Interviewer: The target is a DUF3284 domain-containing protein from Bacillales: MADFRSSVIIAKPLDEVFAYMLDLDNIHEIMPIVVKREKLTEGTITKGTMLKETRRVRASDITSTIEVLEYEENRRFTTKSDSNGLIVEYKYDFYEISEGTQVELEATVKTTGLRMKLTKPFLVKMMKHEDGNQLLNLKDMLEGNHPVEEAEEEKQEEELTEPADEHKKD

The starting binder is a nanobody: QVQLVESGGGLVQAGGSLRLSCAASGFTSSIYAMAWFRRAPGKEREFVAAIIWIDGSAFYTDSVKGRFTISRDHAKNTVSLQMNSLRPEDTAVYYCATYRSAYSPAYWGQGTRVTVSA

Computed backbone of the complex, before any changes:
């Protein structure tokens, strides 16, 4: 049973949406707290691919390992992250519809091992603050409605502004 | 450096109340969440309560619901735990924890002892 779900309709062909989401160069725009994902295994992304994910929280980087558990090109994929006993599975499904592409996300969260057990609702709330807008960001990037980049804990060269209905690029 | 200082522990009779406080210092960034855990003698540390800093959403383990209330003070970077209707089973060292991310380790305080006598 999923701990949270998200869904979006994107006015783009499914193969374009899928390719955009699997392109590791796009992860920061989809999940702004994620600085990068780097492939640790050889070859194209498929079942069994291992990734190193770096998240920036203030002045600190947090790394975790992601495994691709399921992969069907232009259909679905599932990632599993394990960050010192916090296990998160994200399952993505892609459907062709008359309006374009419907993307579904199901998230499953559990704790094991070295982490102190936490109440799932608390964990899910924290996860949704960090990752919950990923499908909306995916839609915005693909449809050309680019959001203003959020302020990072360490100031960057980029200028930060409040979002509007249509964003100006810097 | 991040430092967490708990206070307010002590000895209290069953049915009584205590208010624990945890002050965070040395932060250069926003706290994402703060939580209370406890460790009873011979047991592992267990979750008690947590609060999401920005919106005040509070979470409690079942055994303390209705008796304990977690609250925050943004200006002082302080979290408090009001403990009412205390039971001998609540006897433990209570630890404050702060979280910057779901994906990062918590920062822990040194703990404050609570003893509930029959």
């Amino acid at each position: 049973m999923a701990d949270f779900r998200s869904s979006v309709i994107i006015a783009k062909p499914l193969d374009e949406v899928f390719a955009y989401m699997l392109d590791l160069d796009n992860i920061h725009e989809i999940m702004p707290i994620v600085v990068k994902r780097e492939k640790l295994t050889e070859g194209t992304i498929t079942k069994g691919t291992m990734l190193k994910e770096t998240r920036r929280v203030r002045a600190s980087d947090i790394t975790s390992t992601i495994e691709v558990l399921e992969y069907e090109e232009n259909r679905r994929f599932t990632t599993k992250s394990d960050s010192n006993g916090l296990i998160v599975e994200y399952k993505y499904d892609f459907y062709e519809i008359s309006e374009g592409t419907q993307v579904e996300l199901e998230a499953t969260v559990k704790t094991t091992g070295l982490r102190m057990k936490l109440t799932k609702p608390f964990l899910v709330k924290m996860m949704k603050h960090e990752d919950g807008n990923q499908l909306l960001n995916l839609k915005d990037m693909l449809e050309g409605n680019h959001p203003v980049e959020e302020a990072e804990e360490e100031k960057q060269e980029e200028e930060l502004t409040e979002p509007a209905d249509e964003h100006k690029k810097d | 450096q991040v430092q967490l200082v708990e206070s307010g522990g002590g000895l209290v009779q069953a049915g009584g109340s205590l208010r624990l406080s945890c002050a965070a210092s040395g932060f250069t960034s926003s706290i994402y969440a703060m939580a209370w855990f406890r460790r009873a003698p011979g047991k592992e540390r267990e979750f008690v309560a947590a609060i999401i800093w920005i919106d005040g959403s509070a979470f409690y383990t079942d055994s303390v619901k209705g008796r304990f209330t977690i609250s925050r003070d943004h200006a002082k970077n302080t979290v408090s735990l009001q403990m009412n209707s205390l039971r001998p089973e609540d006897t433990a060292v209570y630890y404050c924890a702060t979280y910057r991310s779901a994906y990062s380790p918590a920062y822990w305080g040194q703990g404050t002892r609570v003893t509930v006598s029959a």

How does it sit on the target?

Designer: Numbering sequentially along each chain, its CDR3 loop sets Y103 among the target's R55, L86, V88 and M127. The binder's A50, I52, F59 and Y99 gather around F122 on a target helix, while CDR1 reaches target R58. All structures and outcomes here are computed, and none is confirmed by experiment.

Interviewer: Take that as the baseline. Might the Y103T design be expected to bind more poorly?

Designer: Yes, poorer binding is expected. Besides packing, the tyrosine hydrogen-bonds to target D131, with a backbone hydrogen bond to target S83. Threonine probably cannot span that site, though the binder's placement becomes too uncertain to describe new contacts.

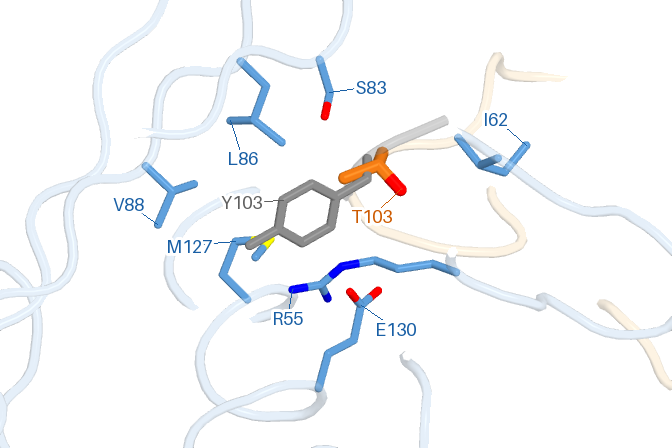
Y103T near target R55, L86, V88 and M127, with the old side chain gray, the new one orange and target residues blue. Here and below, any dashes link polar atoms that lie close in one sampled model; the discussion ignores those that don't recur across predictions.

Interviewer: Tell me if Y103D compromises binding.

Designer: Yes, severely, according to the prediction, and no reliable arrangement emerges. Aspartate removes the ring and would presumably bring negative charge near the target's acidic E130 and D131.

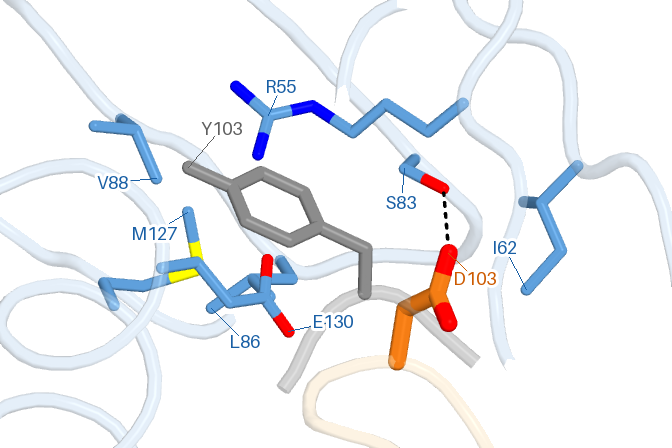
Y103D with target R55, L86, M127 and E130.

Interviewer: My colleague thinks D55E binds more poorly than the baseline. Is that true?

Designer: No, predicted binding is comparable. Either acid at this CDR2 position forms a salt bridge with target K125, whose flexible side chain may accommodate the extra length. The baseline keeps aspartate.

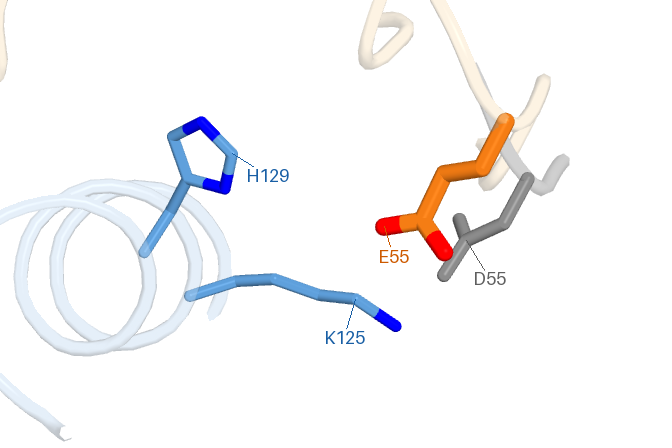
D55E with target K125 and H129.

Interviewer: Characterise the binding outcome of S101R.

Designer: Predicted binding is impaired. This CDR3 serine hydrogen-bonds to target E130. Arginine makes a salt bridge there and reaches target S83, L86 and M127, but also approaches the target's positive R55. The binder shifts, and its Y99 and A102 lose their packing against target M126. Repulsion and displacement may outweigh the gains.

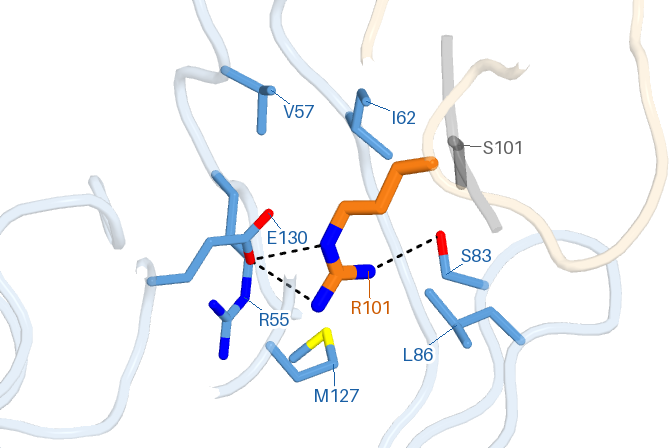
S101R with target R55, S83, L86, M127 and E130, the old binder overlaid on the new pose.

Interviewer: Does S29I outperform the baseline?

Designer: No, they are predicted to perform alike. The CDR1 serine rests against target R58, whereas isoleucine finds no lasting partner, suggesting that this contact matters little.

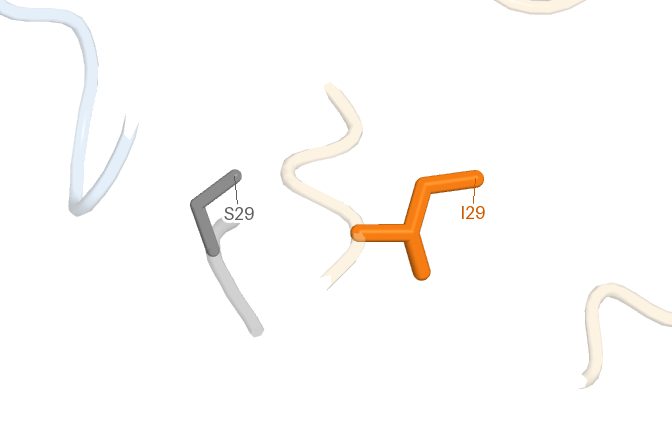
S29I, the old binder overlaid on the new pose, with no target residue close enough to draw.

Interviewer: Might Y103N bind more poorly?

Designer: Yes, far poorer binding is expected, and the binder cannot be placed with confidence. Asparagine is neutral, so charge alone cannot explain the losses here. All three replacements lack tyrosine's reach and aromatic surface, the likelier common cause.

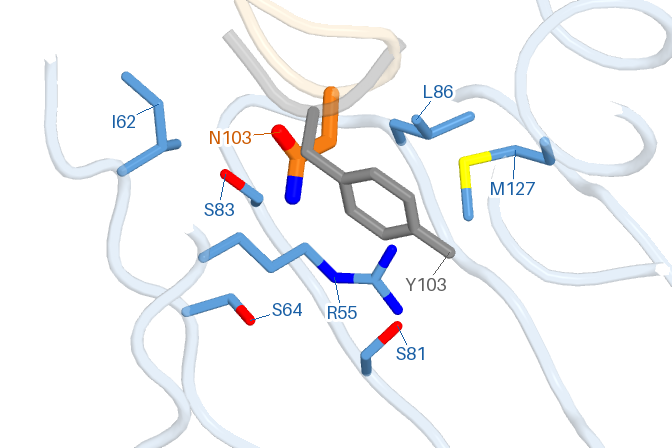
Y103N with target R55, S83, L86 and M127.

Interviewer: Tell me if S57G compromises binding.

Designer: No, modelled binding is intact. This CDR2 serine only grazes target K125, and glycine makes no consistent contact, so there seems little to lose. Serine stays.

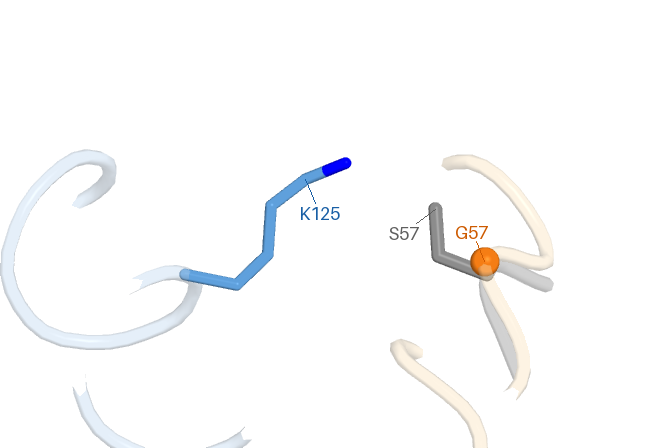
S57G with target K125.

Interviewer: My colleague suspects F59V weakens binding. What is your opinion?

Designer: The prediction agrees. In CDR2, the phenylalanine lies against target P121, F122 and K125. Valine touches target T119 and F122 instead, and the salt bridge from binder D55 to target K125 disappears. The broad ring probably helps seat this loop on the helix.

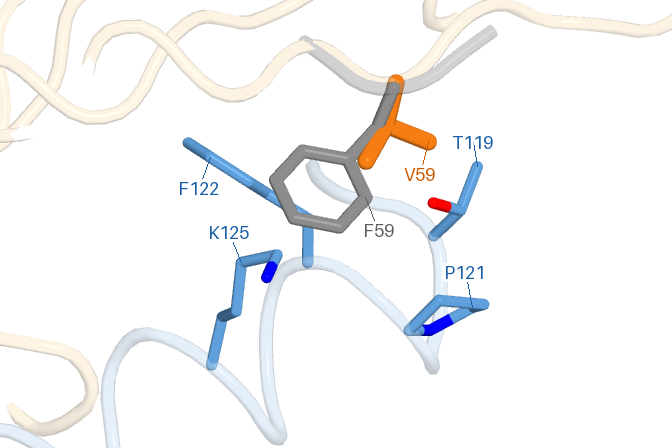
F59V with target T119, P121, F122 and K125.

Interviewer: How would you characterise A102S?

Designer: It impairs predicted binding. Both residues at this CDR3 position nestle against target M126 and M127. Serine adds a hydrogen bond to target E130, but the backbone bond to target R115 goes. A hydroxyl may be a poor match for those greasy methionines.

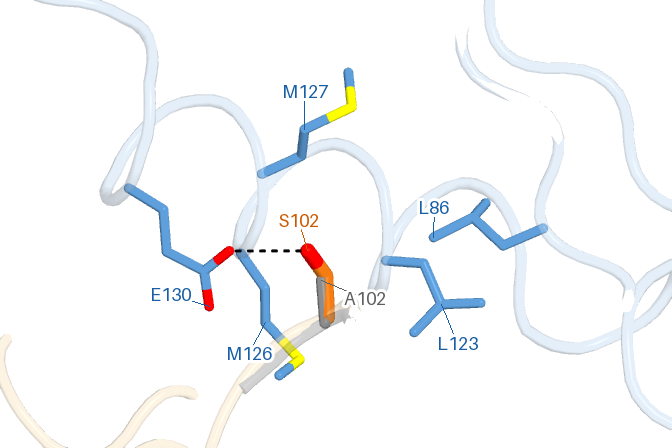
A102S with target M126, M127 and E130.

Interviewer: Does the S30H design outperform the baseline?

Designer: No, they are expected to perform alike, so serine is kept. This CDR1 serine touches and hydrogen-bonds to target R58, while histidine has no stable partner, again suggesting that contact with that arginine contributes little.

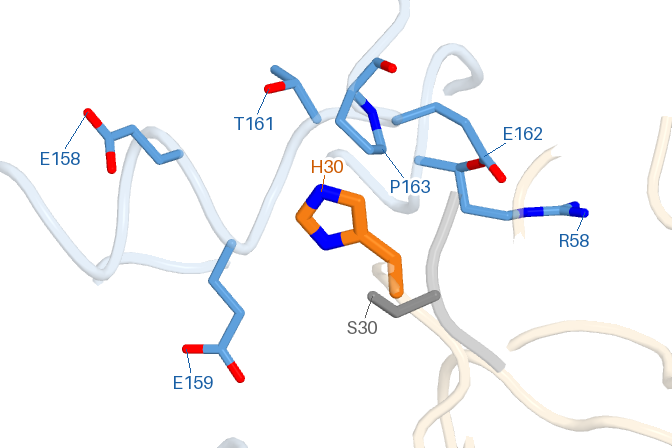
S30H with target R58, E158, E159 and E162.

Interviewer: Might Y32N be expected to bind more poorly?

Designer: No, it is predicted to bind better, and it becomes the baseline. The CDR1 tyrosine leans on target M126 and H129, while asparagine only brushes target E130. Elsewhere, binder E44 gains a salt bridge with target K117, and binder R100 meets target V57. Removing bulk may let the whole nanobody settle better.

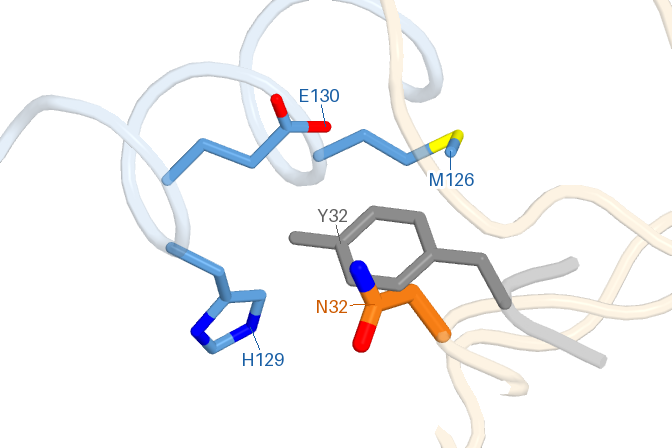
Y32N with target M126, H129 and E130.

Interviewer: Tell me if F59N compromises binding.

Designer: Yes, modelled binding is compromised. Asparagine still touches target F122 but loses target P121, and the salt bridges from binder E44 and D55 both go. As with valine, a smaller side chain seems unable to replace the ring.

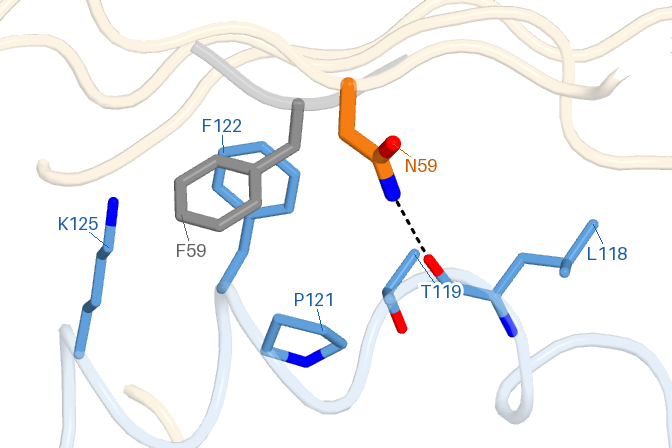
F59N with target P121, F122 and K125.

Interviewer: Is it true, as my colleague thinks, that S101D binds more poorly?

Designer: Yes, predicted binding falls sharply. Aspartate touches target V57, but replaces serine's hydrogen bond to target E130 with a likely repulsion between acids. Binder E44 also loses its salt bridge. Taken with arginine, this suggests the position suits a small, neutral hydrogen-bond donor.

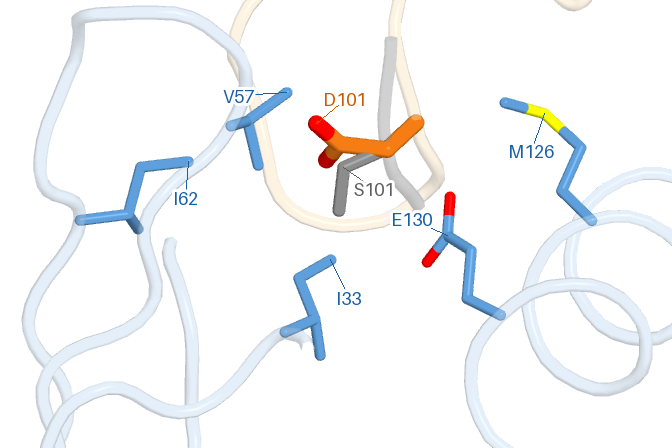
S101D with target V57 and E130.

Interviewer: Characterise the outcome of S104A.

Designer: Predicted binding improves, and it joins Y32N in the baseline. Both residues at this CDR3 position sit against target I62, while binder R100 moves from target V57 to I62. Alanine's methyl group plausibly suits that nonpolar neighbour better than a hydroxyl does.

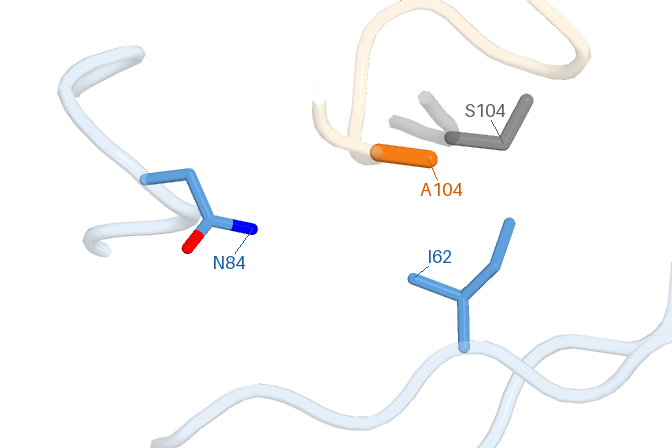
S104A with target I62 and N84.

Interviewer: Does A33G outperform that baseline?

Designer: Yes, it is predicted to, and the mutation is carried forward. Before the change, this CDR1 alanine presses on target M126. Glycine only skims target F122 and M126, and binder R100 regains target V57. Losing the methyl may make room for the helix or let the loop adjust.

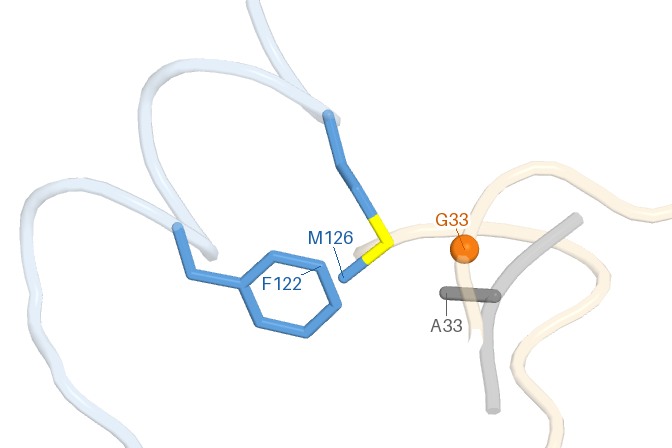
A33G with target F122 and M126.

Interviewer: Might A106P bind more poorly?

Designer: No, similar binding is expected, and alanine stays. Neither residue at this CDR3 position holds a contact with the target. Binder Y99 gains packing against target L123, while binder N32 loses a hydrogen bond it now makes to target E130. The two may offset each other.

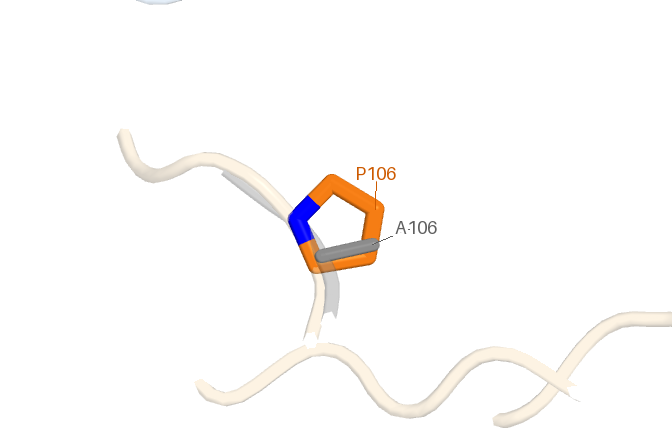
A106P, with no target residue close enough to draw.

Interviewer: Tell me if S29D compromises binding.

Designer: No, predicted binding is about the same, and serine stays. It currently hydrogen-bonds to target R58. Aspartate offers that arginine a salt bridge, packing and a backbone hydrogen bond, while binder R100 loses target V57. As with isoleucine, contacts here seem to count for little.

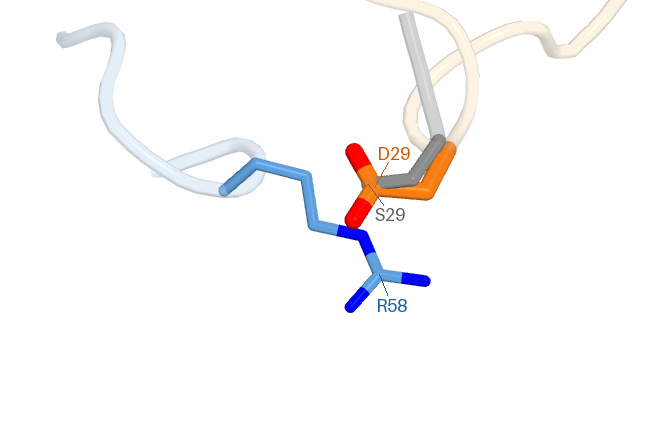
S29D with target R58.

Interviewer: Which design is best overall?

Designer: The one combining Y32N, A33G and S104A, predicted to bind far better than the start, with a confidently modelled interface: QVQLVESGGGLVQAGGSLRLSCAASGFTSSINGMAWFRRAPGKEREFVAAIIWIDGSAFYTDSVKGRFTISRDHAKNTVSLQMNSLRPEDTAVYYCATYRSAYAPAYWGQGTRVTVSA

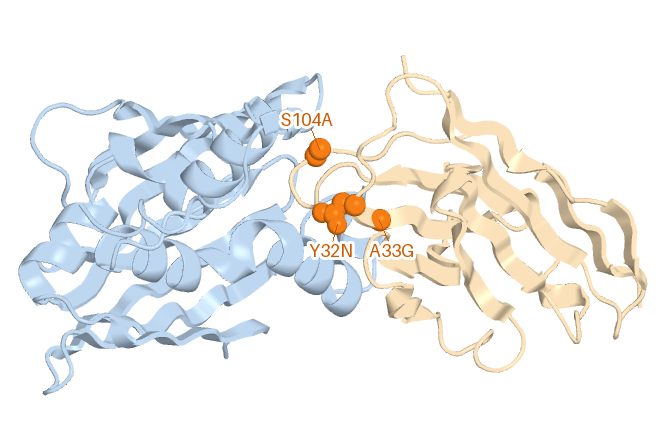
The final complex, with the target pale blue, the binder pale orange and side chains that differ from the start as orange spheres.

Interviewer: What does this target want from a binder?

Designer: The predictions favor aromatic anchors: binder Y103 between the target's strands and helix, and binder F59 against target P121 and F122. Around them they favor small side chains, with serine at binder position 101 facing target E130, alanines at binder 102 and 104 on nonpolar surfaces, asparagine at 32 and glycine at 33. Either acid serves at binder 55, and positions 29, 30 and 57 tolerate the mutations tried. The predictions argue against shrinking the anchors, putting either charge at 101, or placing a hydroxyl at 102 or 104.